# Mutating a minibinder against a RidA family protein

The target is a RidA family protein from Symbiopectobacterium.

Target sequence: MMILRAASHTKDDTCPACVVAGGFIFLAHHSGGHEKADAVFQTRTSLKALQKTLQSVDASLDDMVQLTLYLKHRHDFPAVRDIFREFFTARHYPARMTVFTDLINENCLCMIDGTAVVNSNH

Starting binder: MDLFEQLKRATDPEERARLLRKIARRGLLEAQGNGADDEEVQRKFNRSIEVAEGGEEEAIDELVAEIEELAEAHS

Every structure and binding effect here is computed rather than measured, so even the plausible ones remain predictions.

## Arginine in place of Lys22, aspartate in place of Arg26

What comes of changing these two basic residues on the binder's second helix?

Prediction: Predicted affinity rises, and the variant becomes the incumbent. Arg22 keeps lysine's salt bridge to the target's Asp58 and adds a hydrogen bond to the backbone of Asn119, while Asp26 gives up a bond to the target's Ser120. The binder's Arg18 also pairs with Asp58, as Arg25 trades that salt bridge for contacts with Val57 and Asn119. Arginine's broad hydrogen-bonding head may suit these loops, but neither mutation is tested alone.

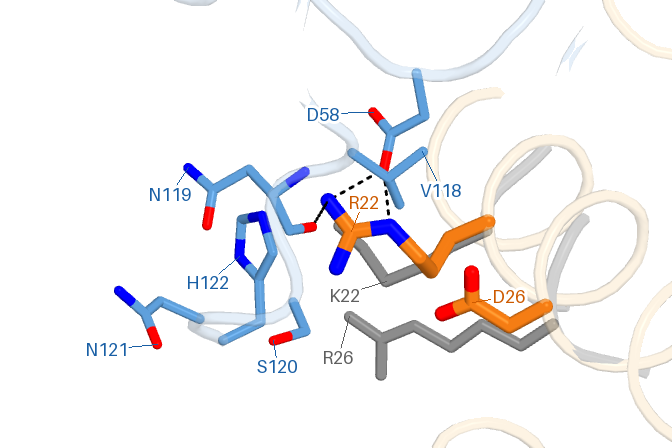
Arginine at 22 and aspartate at 26 near the target's Asp58 and Val118 to His122, with old side chains gray, new ones orange and target residues blue. Only one of the repeated predictions is pictured each time, with dashes for its possible hydrogen bonds; the text goes by what most predictions agree on, which may be fewer bonds.

## Aspartate in place of Thr11, arginine in place of Gln32, asparagine in place of Gln42

How does the binder respond to one loop mutation and two facing the target's N-terminus?

Prediction: The predicted effect is negative. Arg32 loses packing on the target's Met2 and brings a positive charge near its Arg5. The shorter Asn42 still bonds to the backbone of Arg5 but no longer to Ile3. Repulsion and reduced reach could both contribute; position 11 stays off the interface.

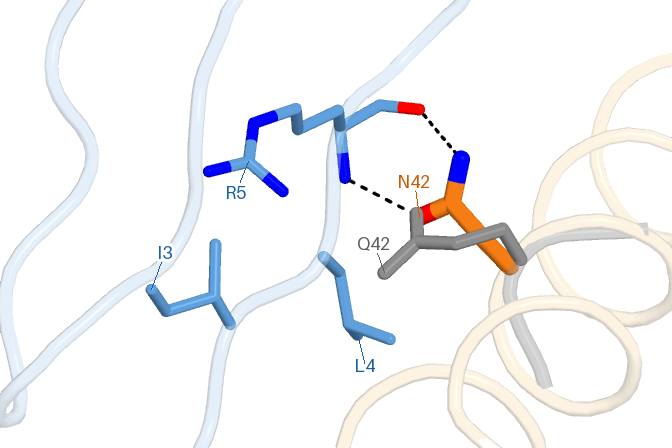
Asparagine in place of Gln42, beside the target's Ile3, Leu4 and Arg5.

## Glycine in place of Ala24, arginine in place of Glu62, alanine in place of Glu69

Do these positions on the second and fourth helices matter?

Prediction: Predicted affinity falls sharply, and no reliable binding pose emerges. Ala24 only grazes the target's Leu4 in the incumbent, and neither glutamate holds a contact, so lost contacts explain little. Glycine may destabilize the helix that carries much of the interface.

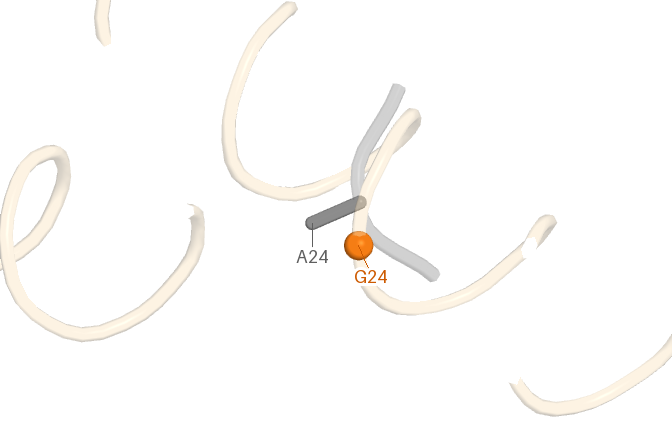
Glycine in place of Ala24, overlaid on the earlier design's pose, with no target residue close enough to draw.

## Alanine in place of Gln32, leucine in place of Ile60

What follows from trimming a second-helix side chain alongside a conservative fourth-helix swap?

Prediction: Predicted affinity is essentially unchanged, so the incumbent stays. Gln32 packs on the target's Met2 and bonds to the backbone of Ile3, whereas alanine only brushes Met1 and Met2. With position 60 off the interface, glutamine's bond appears dispensable.

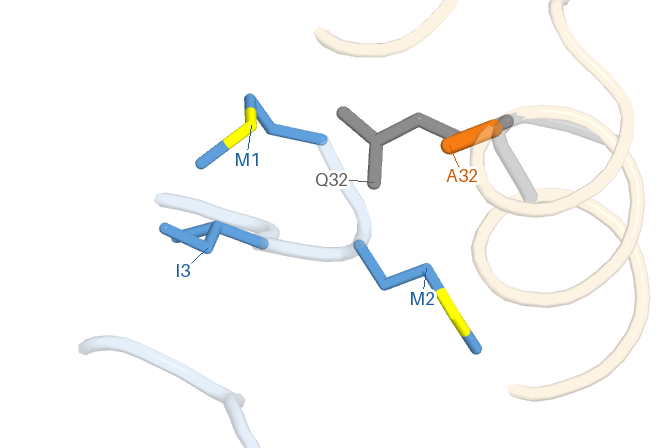
Alanine in place of Gln32, near the target's Met1, Met2 and Ile3.

## Valine in place of Gly33, glutamate in place of Gln42, aspartate in place of Phe45

How do two third-helix acids and a bulkier residue 33 fare?

Prediction: The predicted loss is large, with no dependable pose. In the incumbent, Phe45 lies across the target's Leu4, Arg5, Ala6 and Val57, a largely nonpolar patch where burying aspartate should be costly. Glutamate also lacks Gln42's hydrogen-bond donor, and valine could crowd the target's Met2.

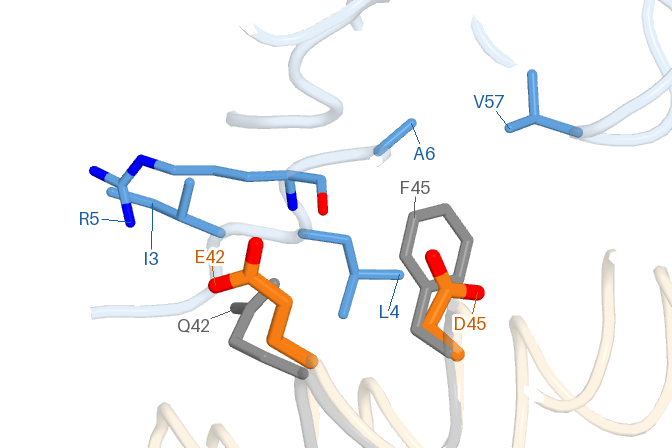
Aspartate at 45 and glutamate at 42, overlaid on the earlier design's pose near the target's Ile3 to Ala6 and Val57.

## Leucine in place of Phe45, glutamine in place of Asn46

What if these third-helix neighbors keep their character but change size?

Prediction: This is a far poorer predicted binder, and its placement is uncertain. The incumbent's Asn46 bonds to the backbone of the target's Arg5 and Ala7. Glutamine's extra carbon may misalign that amide, while leucine offers less surface than the ring.

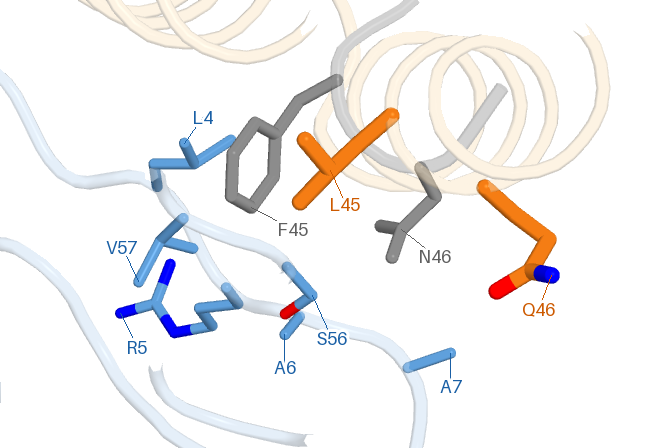
Leucine at 45 and glutamine at 46, with the target's Leu4 to Ala7, Ser56 and Val57.

## Threonine in place of Ala10, alanine in place of Gln32, leucine in place of Ala71

What does alanine at 32 do alongside mutations in a loop and the fourth helix?

Prediction: There is a predicted gain, and all three mutations enter the incumbent. Ala32 now packs on the target's Met2, while Thr10 and Leu71 make no lasting target contact. The same alanine was part of a neutral variant earlier, and the contacts do not explain the improvement.

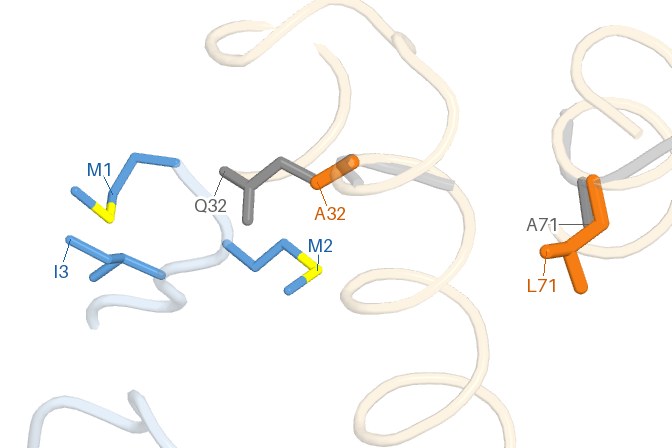
Alanine at 32 and leucine at 71, shown with the target's Met1, Met2 and Ile3.

## Lysine in place of Arg22, isoleucine in place of Arg25

Are these second-helix arginines replaceable?

Prediction: Predicted affinity drops steeply. Ile25 packs on the target's Leu4 and Val57 but cannot reproduce arginine's bonds to the backbone of Val57, Asp58 and Asn119. Lys22 hardly reaches Asp58, and the binder's Arg18 loses its salt bridge there too, suggesting that these arginines work together.

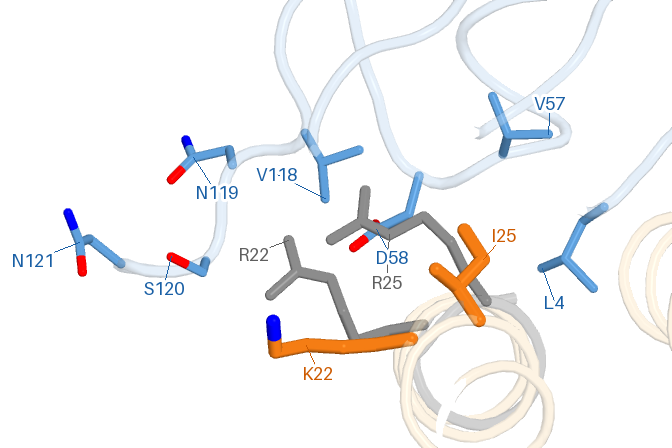
Isoleucine at 25 and lysine at 22, facing the target's Leu4, Val57, Asp58 and Val118 to Asn121.

## Methionine in place of Arg22, valine in place of Leu29

How do these two nonpolar replacements perform on the second helix?

Prediction: The variant is markedly inferior by the score. Met22 packs on the target's Asp58 and His122, but without the salt bridge or the backbone bonds to Asn119 and Asn121. The shorter Val29 loses the target's Ile3. The binder's Arg25 takes over pairing with Asp58 from Arg18, apparently without compensating.

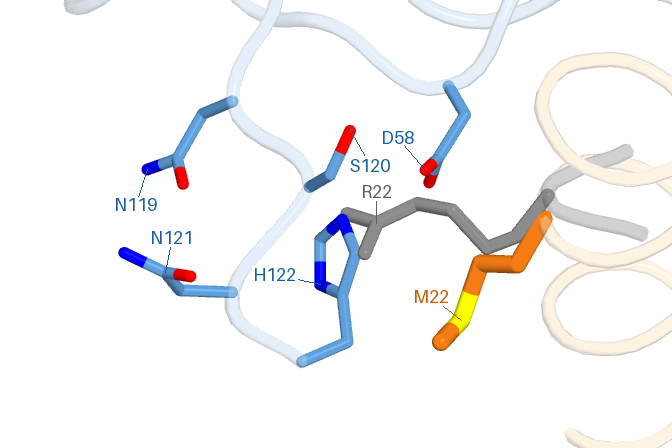
Methionine in place of Arg22, near the target's Asp58 and Asn119 to His122.

## Serine in place of Arg22, isoleucine in place of Ala24, phenylalanine in place of Gln42

What happens when one side chain shrinks and two grow across the second and third helices?

Prediction: The predicted effect is strongly negative, and no convincing pose forms. Serine is uncharged and probably too short for the target's Asp58, and phenylalanine cannot make Gln42's backbone bonds. Isoleucine may also crowd position 24.

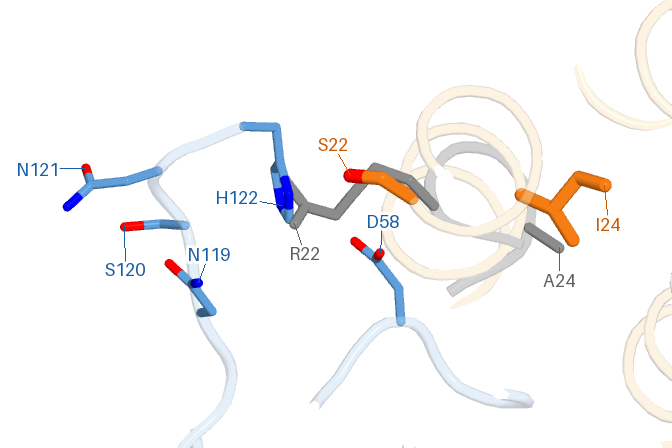
Serine at 22 and isoleucine at 24, with the target's Asp58 and Asn119 to His122.

## Lysine in place of Met1, asparagine in place of Leu29

What does added polarity do at the binder's N-terminus and on its second helix?

Prediction: Predicted affinity falls. Leu29 spans the target's Met2, Ile3 and Leu4, while asparagine retains only Met2. Because binder position 1 makes no stable contact either way, lost hydrophobic packing is the likelier cause.

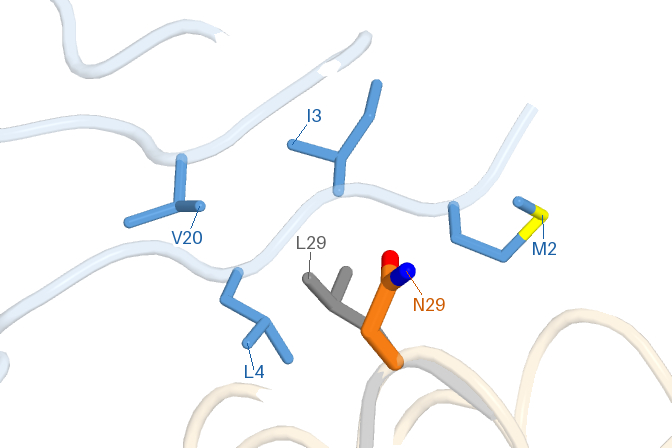
Asparagine in place of Leu29, near the target's Met2, Ile3, Leu4 and Val20.

## Lysine in place of Arg22, isoleucine in place of Arg25, tyrosine in place of Phe45

Does a hydroxyl on the third helix's ring alter the result for this earlier pair?

Prediction: A large predicted loss results, this time without a trustworthy pose. Tyrosine's hydroxyl may fit poorly near the target's Leu4 and Val57, but the other two mutations already fare badly without it, so its own effect is unclear.

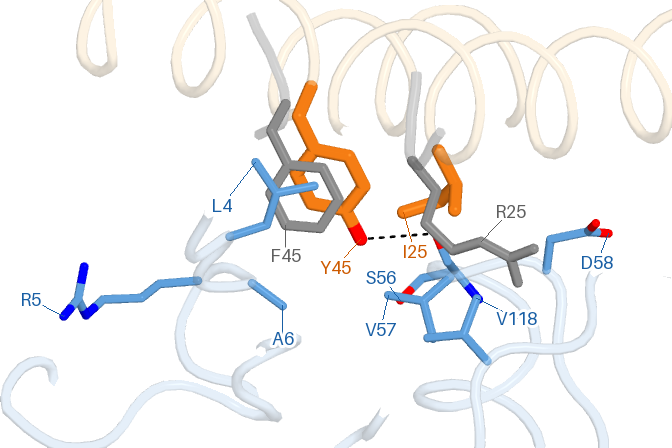
Tyrosine at 45 and isoleucine at 25, with the target's Leu4 to Ala6, Ser56 to Asp58 and Val118.

## Isoleucine in place of Asp38, phenylalanine in place of Asn46

How does a more hydrophobic third helix do?

Prediction: It makes a much poorer predicted binder. Phe46 still packs on the target's Ala6 and Ala7 but forfeits the backbone bonds to Arg5 and Ala7, and the binder's Gln42 loses its bond to Ile3. Position 38 stays out of contact, so the missing hydrogen bonds are the likelier explanation.

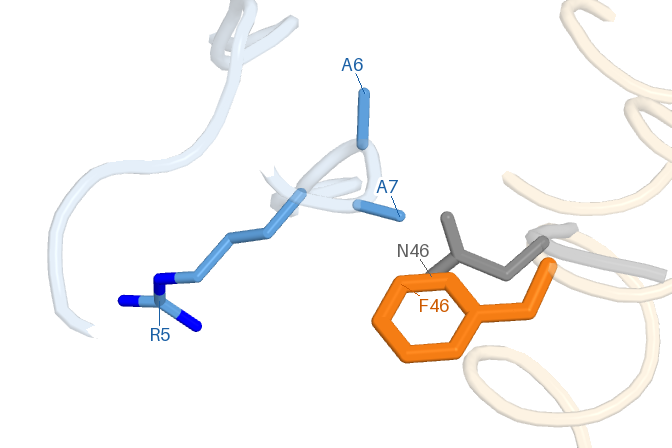
Phenylalanine in place of Asn46, beside the target's Arg5, Ala6 and Ala7.

## Valine in place of Arg18, glutamine in place of Arg21, glutamate in place of Asp38

What is the effect of two fewer charges on the second helix and a longer acid on the third?

Prediction: Predicted affinity falls a long way. Val18 cannot form a salt bridge with the target's Asp58, and the binder's Arg25 takes up that role while losing its packing on Val57 and Val118. Gln21 bonds to the backbone of the target's Gln55 instead of Ser56, and Glu38 stays clear. The arginine network seems hard to rearrange without cost.

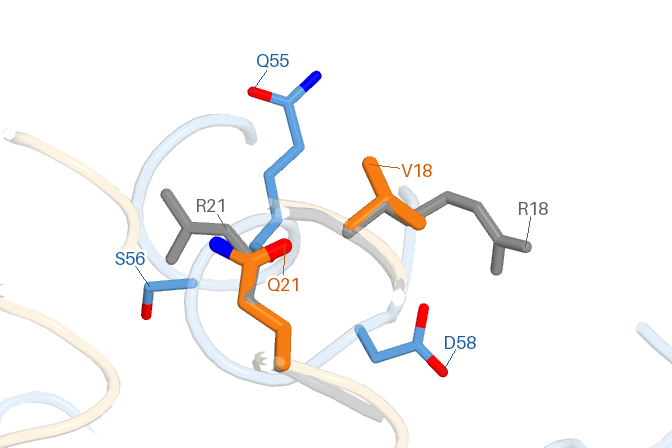
Glutamine at 21 and valine at 18, near the target's Gln55, Ser56 and Asp58.

## Histidine in place of Met1, phenylalanine in place of Arg25, glutamate in place of Leu29

Can the second helix take a ring and an acid, alongside a new first residue?

Prediction: The predicted effect is heavily negative. Phe25 packs on the target's Leu4, Val20 and Val118 but makes none of arginine's backbone bonds, and both Arg18 and Arg22 lose their salt bridges to the target's Asp58. Glu29 keeps only the target's Met2, and His1 is uninvolved. New packing apparently cannot offset these losses.

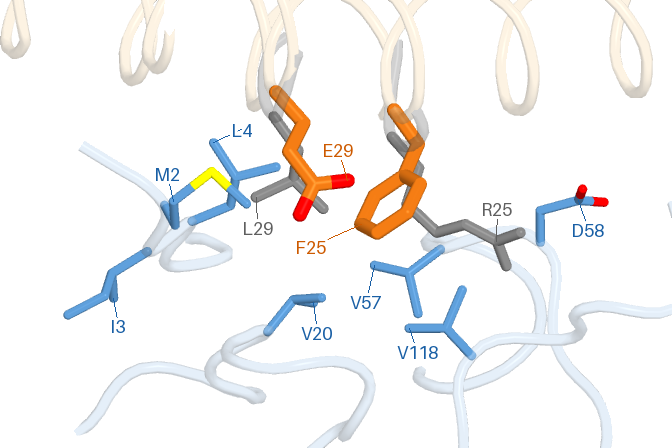
Phenylalanine at 25 and glutamate at 29, with the target's Met2 to Leu4, Val20, Val57, Asp58 and Val118.

## Alanine in place of Arg21, asparagine in place of Arg25

Do shorter side chains serve at these second-helix positions?

Prediction: The variant is far inferior by the score. Asn25 is polar but only skims the target's Val20, Val57 and Val118, suggesting that length matters as well as hydrogen bonding. Ala21 touches the target's Asp58 but loses Gln55 and Ser56, and the binder's Arg18 salt bridge disappears.

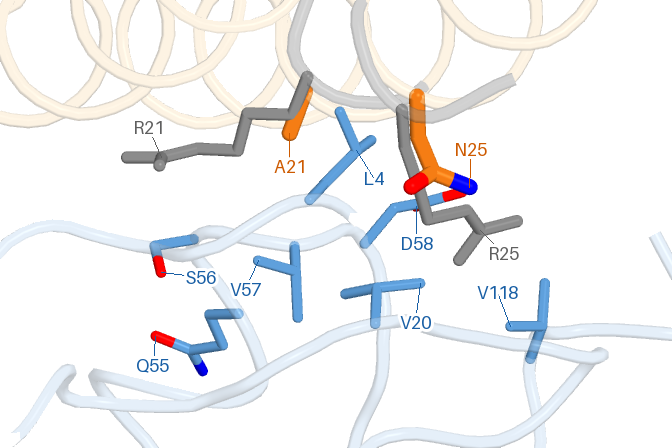
Asparagine at 25 and alanine at 21, with the target's Leu4, Val20, Gln55 to Asp58 and Val118.

## Methionine in place of both Lys44 and Leu63

What do methionines on the third and fourth helices change?

Prediction: The predicted effect is neutral, and the incumbent stands. Neither position engages the target before or after. The binder's Arg21 gains packing on the target's Asp58, to no evident benefit.

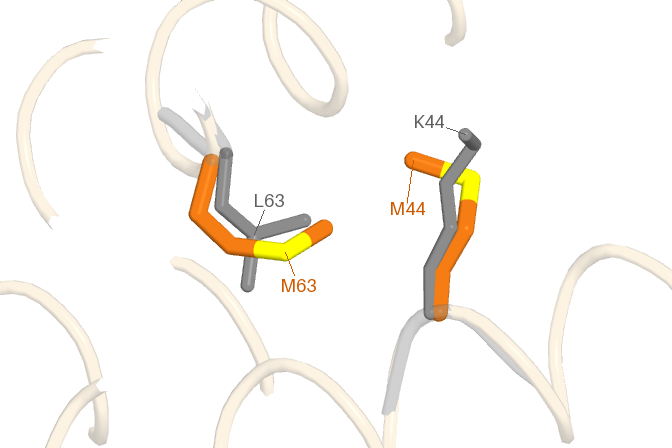
Methionines at 44 and 63, with no target residue close enough to draw.

## Tyrosine in place of Arg18, valine in place of Leu29, glutamine in place of Ile49

How does the binder handle mutations spread over both contact helices?

Prediction: Predicted affinity plunges, and the pose is unresolved. Tyrosine lacks the charge to pair with the target's Asp58, valine has less reach than leucine, and glutamine puts a polar group where Ile49 packs on the target's Ala6 and Ser56. Any of these could contribute.

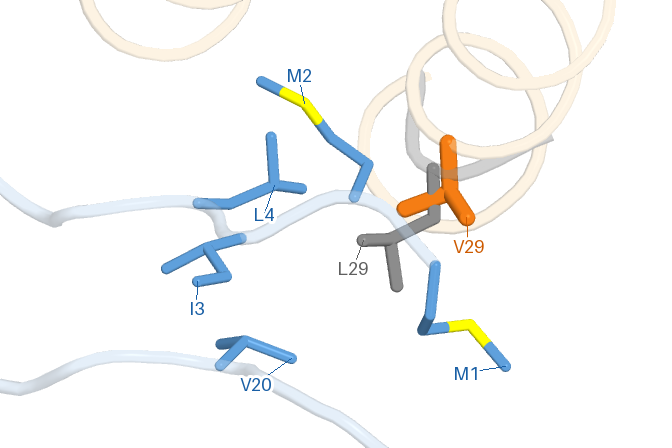
Valine in place of Leu29, with the target's Met1 to Leu4 and Val20.

## Leucine in place of Phe45, arginine in place of Glu53

What do a smaller hydrophobe and a charge reversal do on the third helix?

Prediction: The outcome is a predicted loss. Leu45 keeps the target's Leu4 and Arg5 but misses Ala6 and Val57, while Arg53 replaces a salt bridge to the target's Lys52 with like charges side by side. The loss is milder than when leucine accompanied glutamine at 46, which suggests that glutamine contributed there.

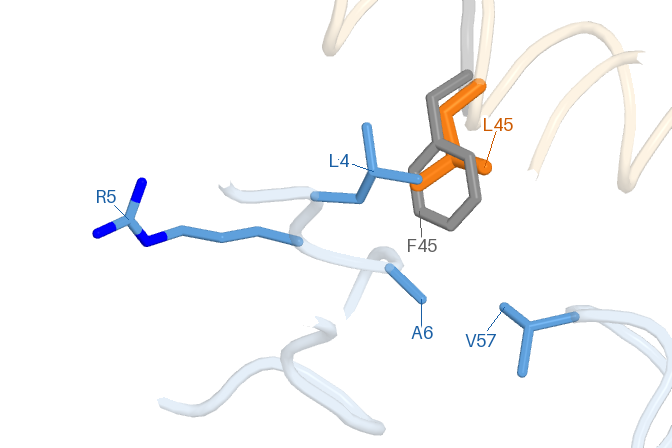
Leucine in place of Phe45, near the target's Leu4, Arg5, Ala6 and Val57.

## The overall best design

The last incumbent carries Thr10, Arg22, Asp26, Ala32 and Leu71. It is a far better predicted binder than the start, with a confidently modelled interface.

Final binder: MDLFEQLKRTTDPEERARLLRRIARDGLLEAAGNGADDEEVQRKFNRSIEVAEGGEEEAIDELVAEIEELLEAHS

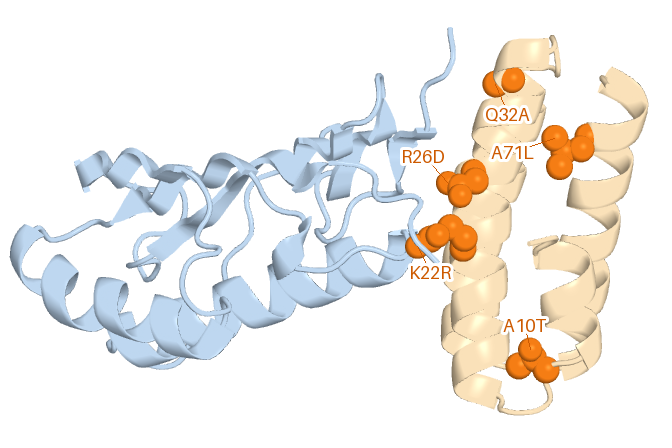
The final complex, with the target pale blue, the binder pale orange and side chains that differ from the start as orange spheres.

## What this target wants

The predictions favor long, positive side chains around the target's Asp58. The binder's Arg18 and Arg22 form the salt bridges, while Arg21, Arg22 and Arg25 bond to backbone along Ser56 to Asp58 and at Asn119 and Asn121.

Along the target's N-terminal stretch, they favor hydrophobic packing from the binder's Leu29, Phe45 and Ile49, with amides of the right length, Gln42 and Asn46, bonding to the backbone. Alanine suffices at 32, and Glu53 complements the target's Lys52.

Most mutations come in groups, so individual blame is tentative. Still, the predictions argue against trading backbone hydrogen bonds at 22, 25, 42 or 46 for nonpolar bulk, shrinking or polarizing 29 and 45, and placing positive charges beside the target's Arg5 or Lys52.